Side-chain swaps in a minibinder against N5-carboxyaminoimidazole ribonucleotide mutase

The target was bacterial N5-carboxyaminoimidazole ribonucleotide mutase.

Target sequence: MSDTSAPRVGIIMGSLSDWETMQNASATLEALGVACETKVVSAHRTPDLLFDYAAKAESRGLEVIIAGAGGAAHLPGMCAAKTLLPVLGVPVESKVLRGVDSLLSIVQMPAGVPVATFAIGKAGAINAALFAAQILARRDPAVRAALARHRDDQTRSVLDRPDPRGTSS

Starting binder sequence: LTMLEKELIVLTFINFILSLAANSDDVTYEEIEKGAEKMKKIVEELFNEEEAEDLKEHLDDVVDQFDWQLNLRKEIRGE

Backbone model:
Amino acid sequence: MSDTSAPRVGIIMGSLSDWETMQNASATLEALGVACETKVVSAHRTPDLLFDYAAKAESRGLEVIIAGAGGAAHLPGMCAAKTLLPVLGVPVESKVLRGVDSLLSIVQMPAGVPVATFAIGKAGAINAALFAAQILARRDPAVRAALARHRDDQTRSVLDRPDPRGTSS
Amino acid sequence: LTMLEKELIVLTFINFILSLAANSDDVTYEEIEKGAEKMKKIVEELFNEEEAEDLKEHLDDVVDQFDWQLNLRKEIRGE
């Protein structure tokens, strides 16, 4: 008997300030009917908590981890080094460098420890969640159906706007 | 210099350091630390005080990440 409320995707972030971005990932998964959990885990202040989270994630039933971080964004890479689960990295916008530093800190991983890295900000959080759902959909017909409905809703939106310019050229 | 040009200078340095952390065997922590100290001086000239303090803190964190990634590569290789 499966527990339908048990989380399948873990969403972690380095501080509460990342939540405005990362909530878009949880909202996307919830709309698809995919159970997720959210947790603030500081790579700098609580590295043992992060390592314990990553090491136990699979045995807890998690199938994917989405990790968001801004600035010198060590969190996703540190997580990926301690688990075989797919880790999806979301660069969060930073004050001065607008998240490009976040992106570079996440994507520049050495060979052997990958982090799948997404766009900076809201778009990246949404797409990381959709990608997590795609991974689950390979073995889960309900998630596959939810994704198909999501795609159909996008198609209908385009068909309801037949001219992208709003006038004929 | 425009603000975009100033940002690109810092981002280019950060990308160079992090790509070395991912790929290079021949650059030492000491060389990276010295390069970051020079970049901090450039940052002080290019940005206002609040921005410069934020960027210098990020440069320290980039050096820490370089060191962490070197150790990770050693662990992967079994050294």

All structures and changes in binding described here came from computation, not measurement.

The first step applied Glu51→Arg/Leu55→Asn to the third helix of the starting binder, the initial baseline. Both original residues lay against target Val96, and Leu55 also met Leu97. The variant ranked worse and was set aside. It could not be placed reliably on the target. Losing nonpolar cover for these target residues may have been responsible, but the two swaps were not tested separately.

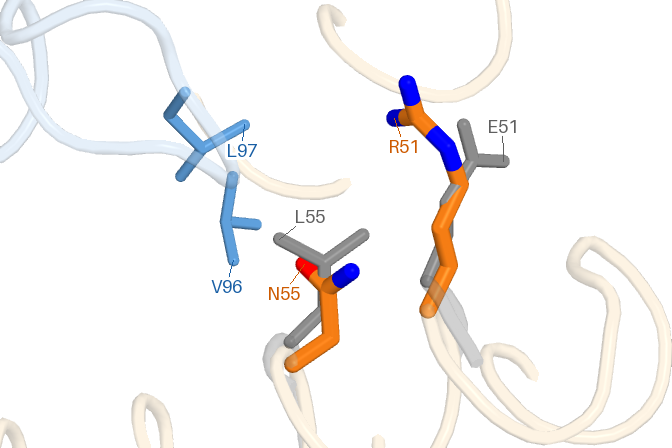
Glu51→Arg/Leu55→Asn beside target Val96 and Leu97, with old side chains in gray, new ones in orange and target residues in blue. Only one of the repeated predictions is pictured each time, with dashes for its possible hydrogen bonds; only those that persist from model to model count as bonds in the text.

Leu11→Phe altered a first-helix residue that nestled against target Leu97, Val100 and Asp101. Predicted binding was weaker, and leucine stayed. No dependable binding geometry emerged, although a rigid aromatic ring may simply have been too bulky for the site.

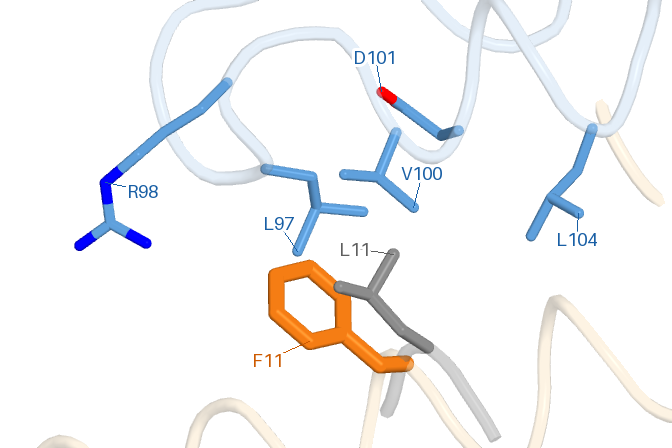
Leu11→Phe with target Leu97, Arg98, Val100, Asp101 and Leu104.

In the third helix, Gln69→Leu replaced a hydrogen-bond partner of the target's Gln108 backbone. The ranking hardly moved, so the baseline stood. Leucine only grazed target Gln108, Met109 and Pro110, suggesting that the hydrogen bond had offered little net benefit.

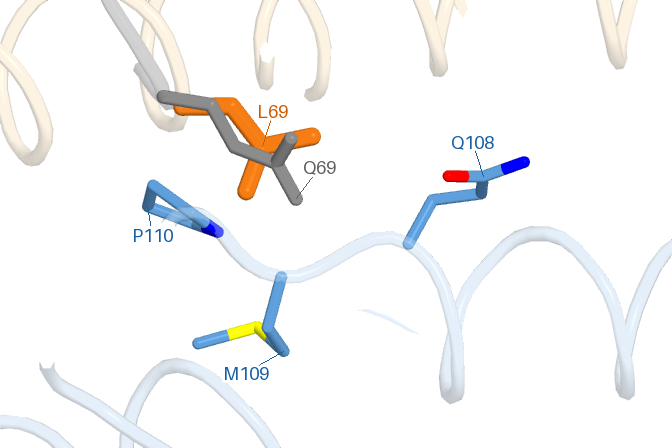
Gln69→Leu with target Gln108, Met109 and Pro110.

Leu4→Glu put an acid early in the first helix, where leucine had brushed target Arg98. Predicted binding was about the same, and the swap was dropped. Despite its complementary charge, the glutamate formed no lasting contact with the target.

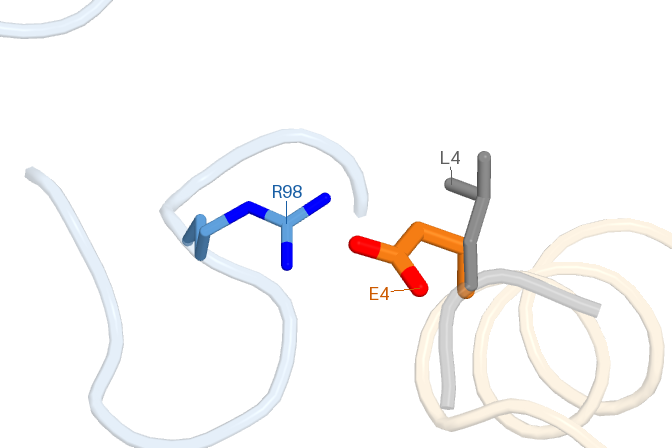
Leu4→Glu near target Arg98.

Glu7→Gln neutralized a first-helix residue that rested on target Leu97 and formed a salt bridge with Arg98. This variant was a better predicted binder and became the baseline. Gln7 still met Leu97 but exchanged the salt bridge for a hydrogen bond to the backbone of target Val96. An amide can donate hydrogen bonds and is less costly to remove from water than a carboxylate, which may have suited this partly nonpolar loop.

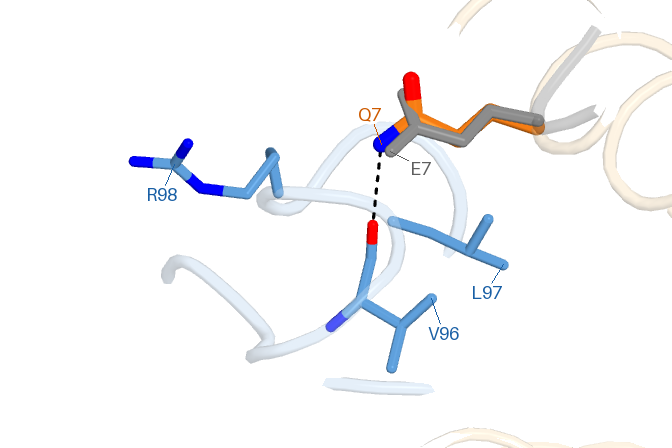
Glu7→Gln with target Val96, Leu97 and Arg98.

Next came His58→Thr in the third helix, where histidine touched target Gly71 and hydrogen-bonded to Asp101. The swap was predicted to stabilize the complex and was carried forward. Threonine made only glancing contact with Asp101, so the contacts did not explain the gain. The smaller side chain may have been easier to accommodate.

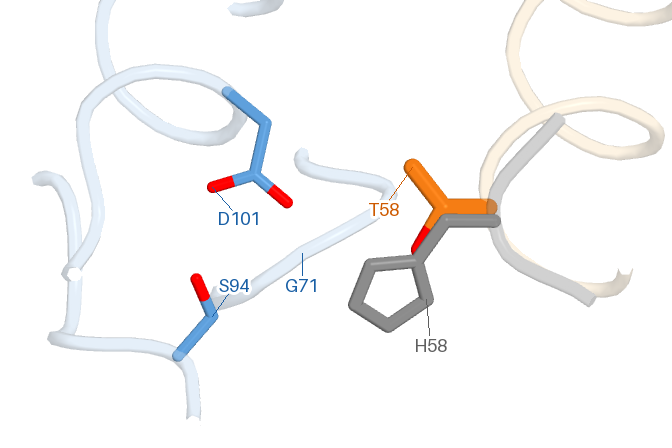
His58→Thr with target Gly71, Ser94 and Asp101.

Leu11→His returned to the binder leucine seated against target Leu97, Val100 and Asp101. By the model, this variant was far less likely to bind, and it was discarded. Histidine retained only the Val100 contact, although binder Gln65 gained a backbone hydrogen bond with target His74. A polar ring probably matched neither the shape nor the largely hydrophobic character of the site.

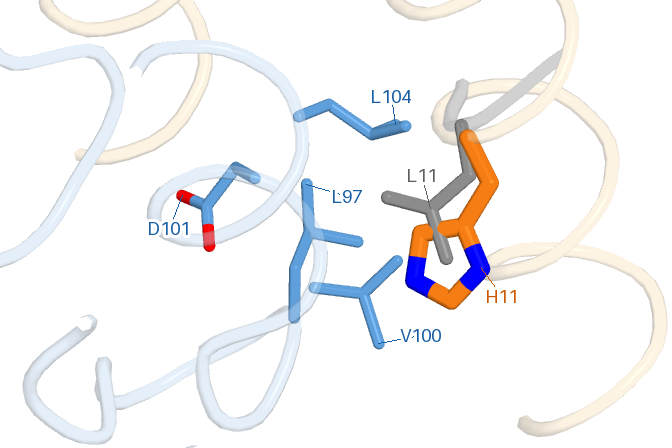
Leu11→His with target Leu97, Val100, Asp101 and Leu104.

Leu11→Met offered the same three target residues a flexible, unbranched side chain. It ranked worse than the baseline, which kept its leucine. Methionine reached target Leu97 and Val100 but not Asp101. Together with the phenylalanine and histidine results, this implied that leucine's branched shape mattered as well as its hydrophobicity.

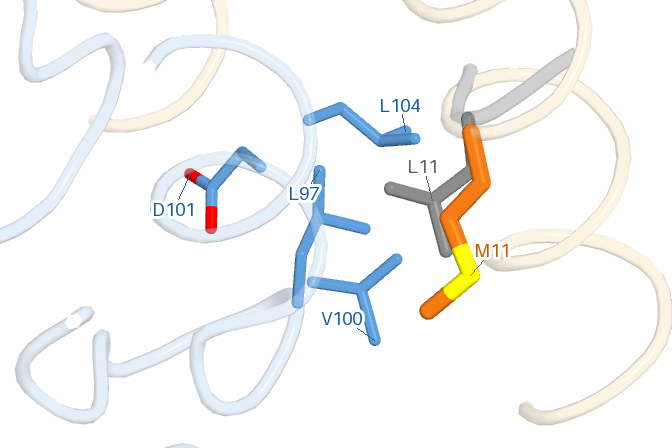
Leu11→Met with target Leu97, Val100, Asp101 and Leu104.

Phe47→Gln changed a binder loop residue that leaned on target Val96. Predicted binding was much weaker, and the swap was rejected. Glutamine found no steady partner, and binder Leu18 lost contact with target Leu104, while binder Asp61 and Gln65 gained backbone hydrogen bonds with target His74. These distant changes suggested that the phenyl ring had helped to seat the whole binder.

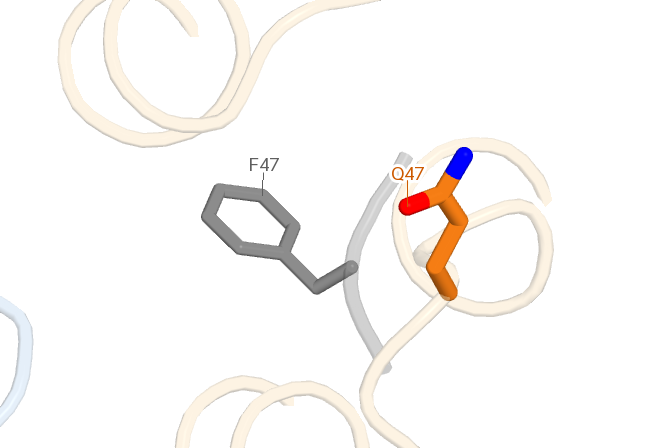
Phe47→Gln, with the old binder superimposed on the new pose and no target residue near enough to draw.

Leu18→Ser shortened a first-helix side chain that spanned target Leu104, Ser105 and Gln108. The result was a poorer predicted binder and was not retained. Serine reached only Gln108. Binder Asp61 and Gln65 again gained backbone hydrogen bonds with target His74, apparently too little to offset the lost hydrophobic packing.

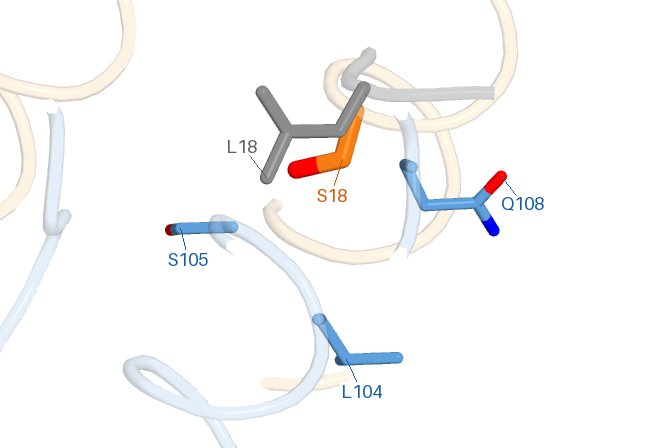
Leu18→Ser with target Leu104, Ser105 and Gln108.

The next step combined Gln65→Leu/Leu72→Asn in the third helix. Gln65 had contacted target His74 and Ser105, hydrogen-bonding to the latter's backbone, while Leu72 had covered target Ala81, Pro110 and Val113. The pair ranked about level with the baseline and was not adopted. Leu65 still packed against both neighbors and, like binder Asp61, gained a backbone hydrogen bond with His74, whereas Asn72 merely skimmed its patch. Either both swaps were tolerated or their effects canceled.

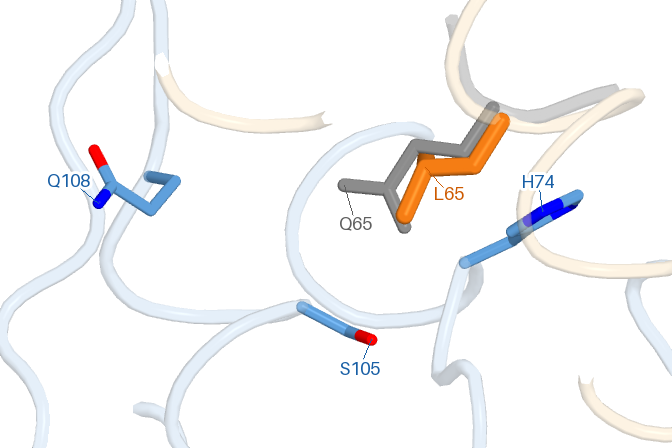
Gln65→Leu with target His74, Ser105 and Gln108.

Glu50→Leu replaced a third-helix acid that formed a salt bridge with target Lys95. The swap was predicted to destabilize the complex greatly, so glutamate remained. Leucine made no persistent target contact. The likely cost was giving up a charge pair with no new packing in return.

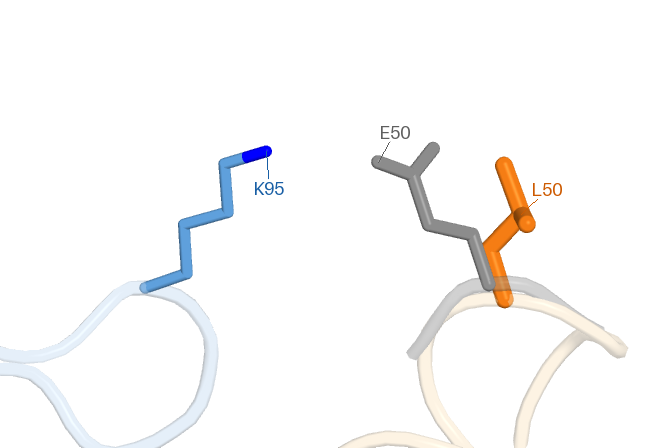
Glu50→Leu near target Lys95.

Late in the third helix, Ile76→Leu moved the branch point of a side chain lying against target Val113. Predicted binding was essentially unchanged, and isoleucine stayed. Leucine made the same contact, so either aliphatic shape appeared adequate.

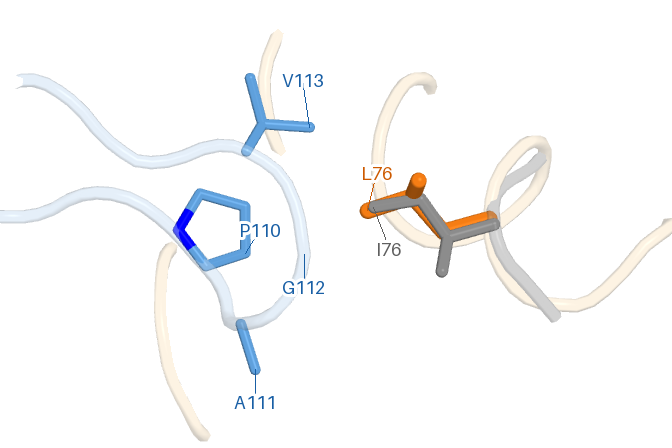
Ile76→Leu with target Pro110, Ala111, Gly112 and Val113.

Ile17→Val/Asp54→Ile altered a first-helix residue with no regular target contact and a third-helix residue that touched target Val96. Predicted binding was stronger, and both swaps entered the baseline. Val17 remained out of contact, while Ile54 lay against target Lys95 as well as Val96. The salt bridge from binder Glu50 to Lys95 disappeared, showing that it was dispensable in this setting. Nonpolar packing against the valine and the lysine's hydrocarbon stem may have compensated, although neither swap could be credited alone.

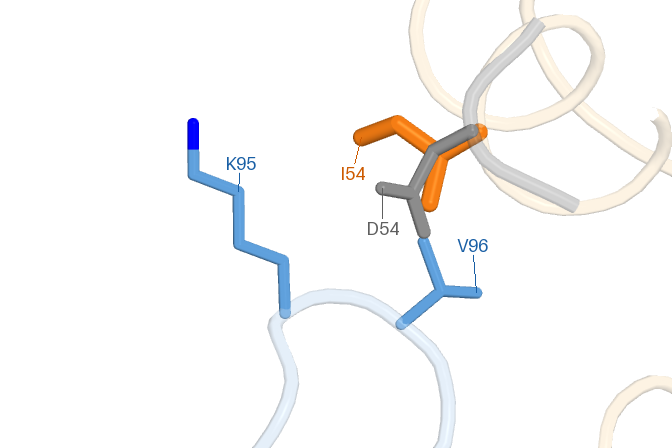
Asp54→Ile with target Lys95 and Val96.

Phe16→Arg introduced a charge at a first-helix position that had no steady partner on the target. By the model, the variant was more likely to bind, and it became the baseline. Arginine had no steady partner either, leaving the gain unexplained by contacts. An indirect effect on the binder's fold or surface charge was possible.

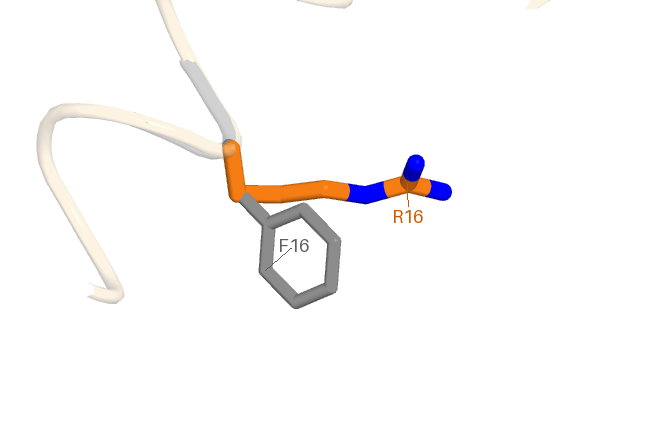
Phe16→Arg, with no target residue near enough to draw.

Gln69→His revisited the binder glutamine that now touched target His74 and Pro110 while hydrogen-bonding to the Gln108 backbone. It ranked about the same, leaving the baseline intact. Histidine preserved the hydrogen bond and rested against target Met109 and Pro110, apparently serving as an equivalent substitute.

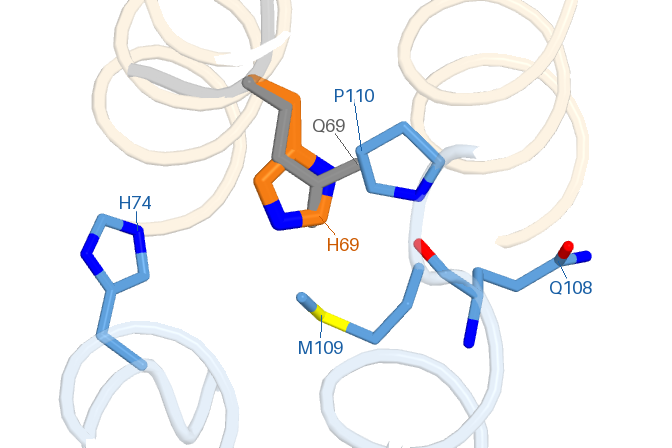
Gln69→His with target His74, Gln108, Met109 and Pro110.

Gln69→Met exchanged that same hydrogen-bonding glutamine for a nonpolar side chain. Predicted binding showed no clear change, and glutamine was retained. Methionine made only light contact with target Gln108, Met109 and Pro110. Elsewhere, binder Trp68 gained contact with target Met109, and binder Asp61 lost contact with target Ala72. As with leucine, the hydrogen bond seemed expendable.

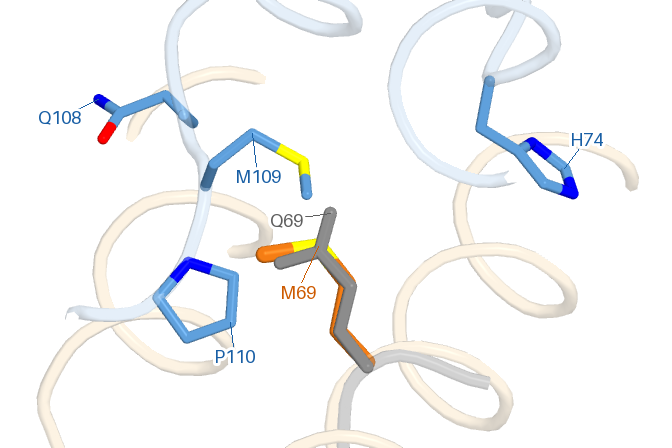
Gln69→Met with target His74, Gln108, Met109 and Pro110.

The best design in the series carried Glu7→Gln/Phe16→Arg/Ile17→Val/Asp54→Ile/His58→Thr. It ranked far better than the starting binder, and its interface was predicted with confidence.

Final binder sequence: LTMLEKQLIVLTFINRVLSLAANSDDVTYEEIEKGAEKMKKIVEELFNEEEAEILKETLDDVVDQFDWQLNLRKEIRGE

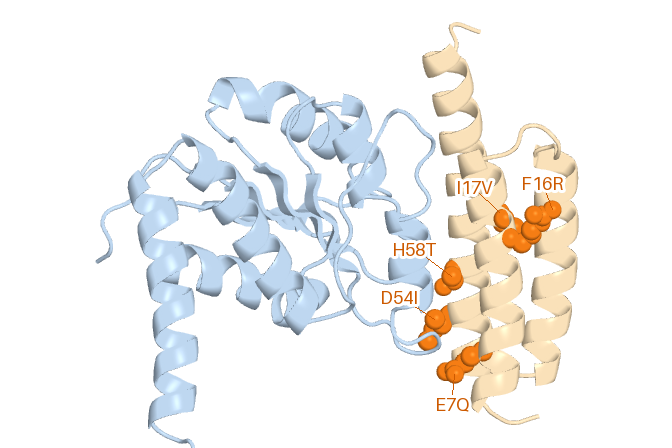
The final complex, with the target in pale blue, the binder in pale orange and side chains that differ from the start as orange spheres.

Overall, the predictions favored hydrophobic cover for the target's Val96–Leu97 loop and the adjoining helix bearing Val100 and Leu104. Binder Leu11, Leu18 and Phe47 had the clearest support: position 11 preferred leucine to either ring or to methionine, and polar replacements at 18 and 47 weakened predicted binding. Around the same target loop, binder position 7 favored a neutral amide over an acid. Nonpolar Ile54 and the retention of Glu51 and Leu55 were supported only by paired swaps. Threonine was preferred to histidine at 58, and arginine to phenylalanine at 16, without clear explanations from the contacts.

In the final model, binder Asn15 also hydrogen-bonded to target Gln108, and binder Trp68 covered target His74, Gly77, Met78 and Ala81, but neither was varied. Binder positions 69 and 76 tolerated the alternatives tried, as did 65 and 72 when changed together. The predictions chiefly argued against reshaping binder Leu11, making its hydrophobic partners Leu18 and Phe47 polar, or removing the Glu50 charge without providing another contact for target Lys95.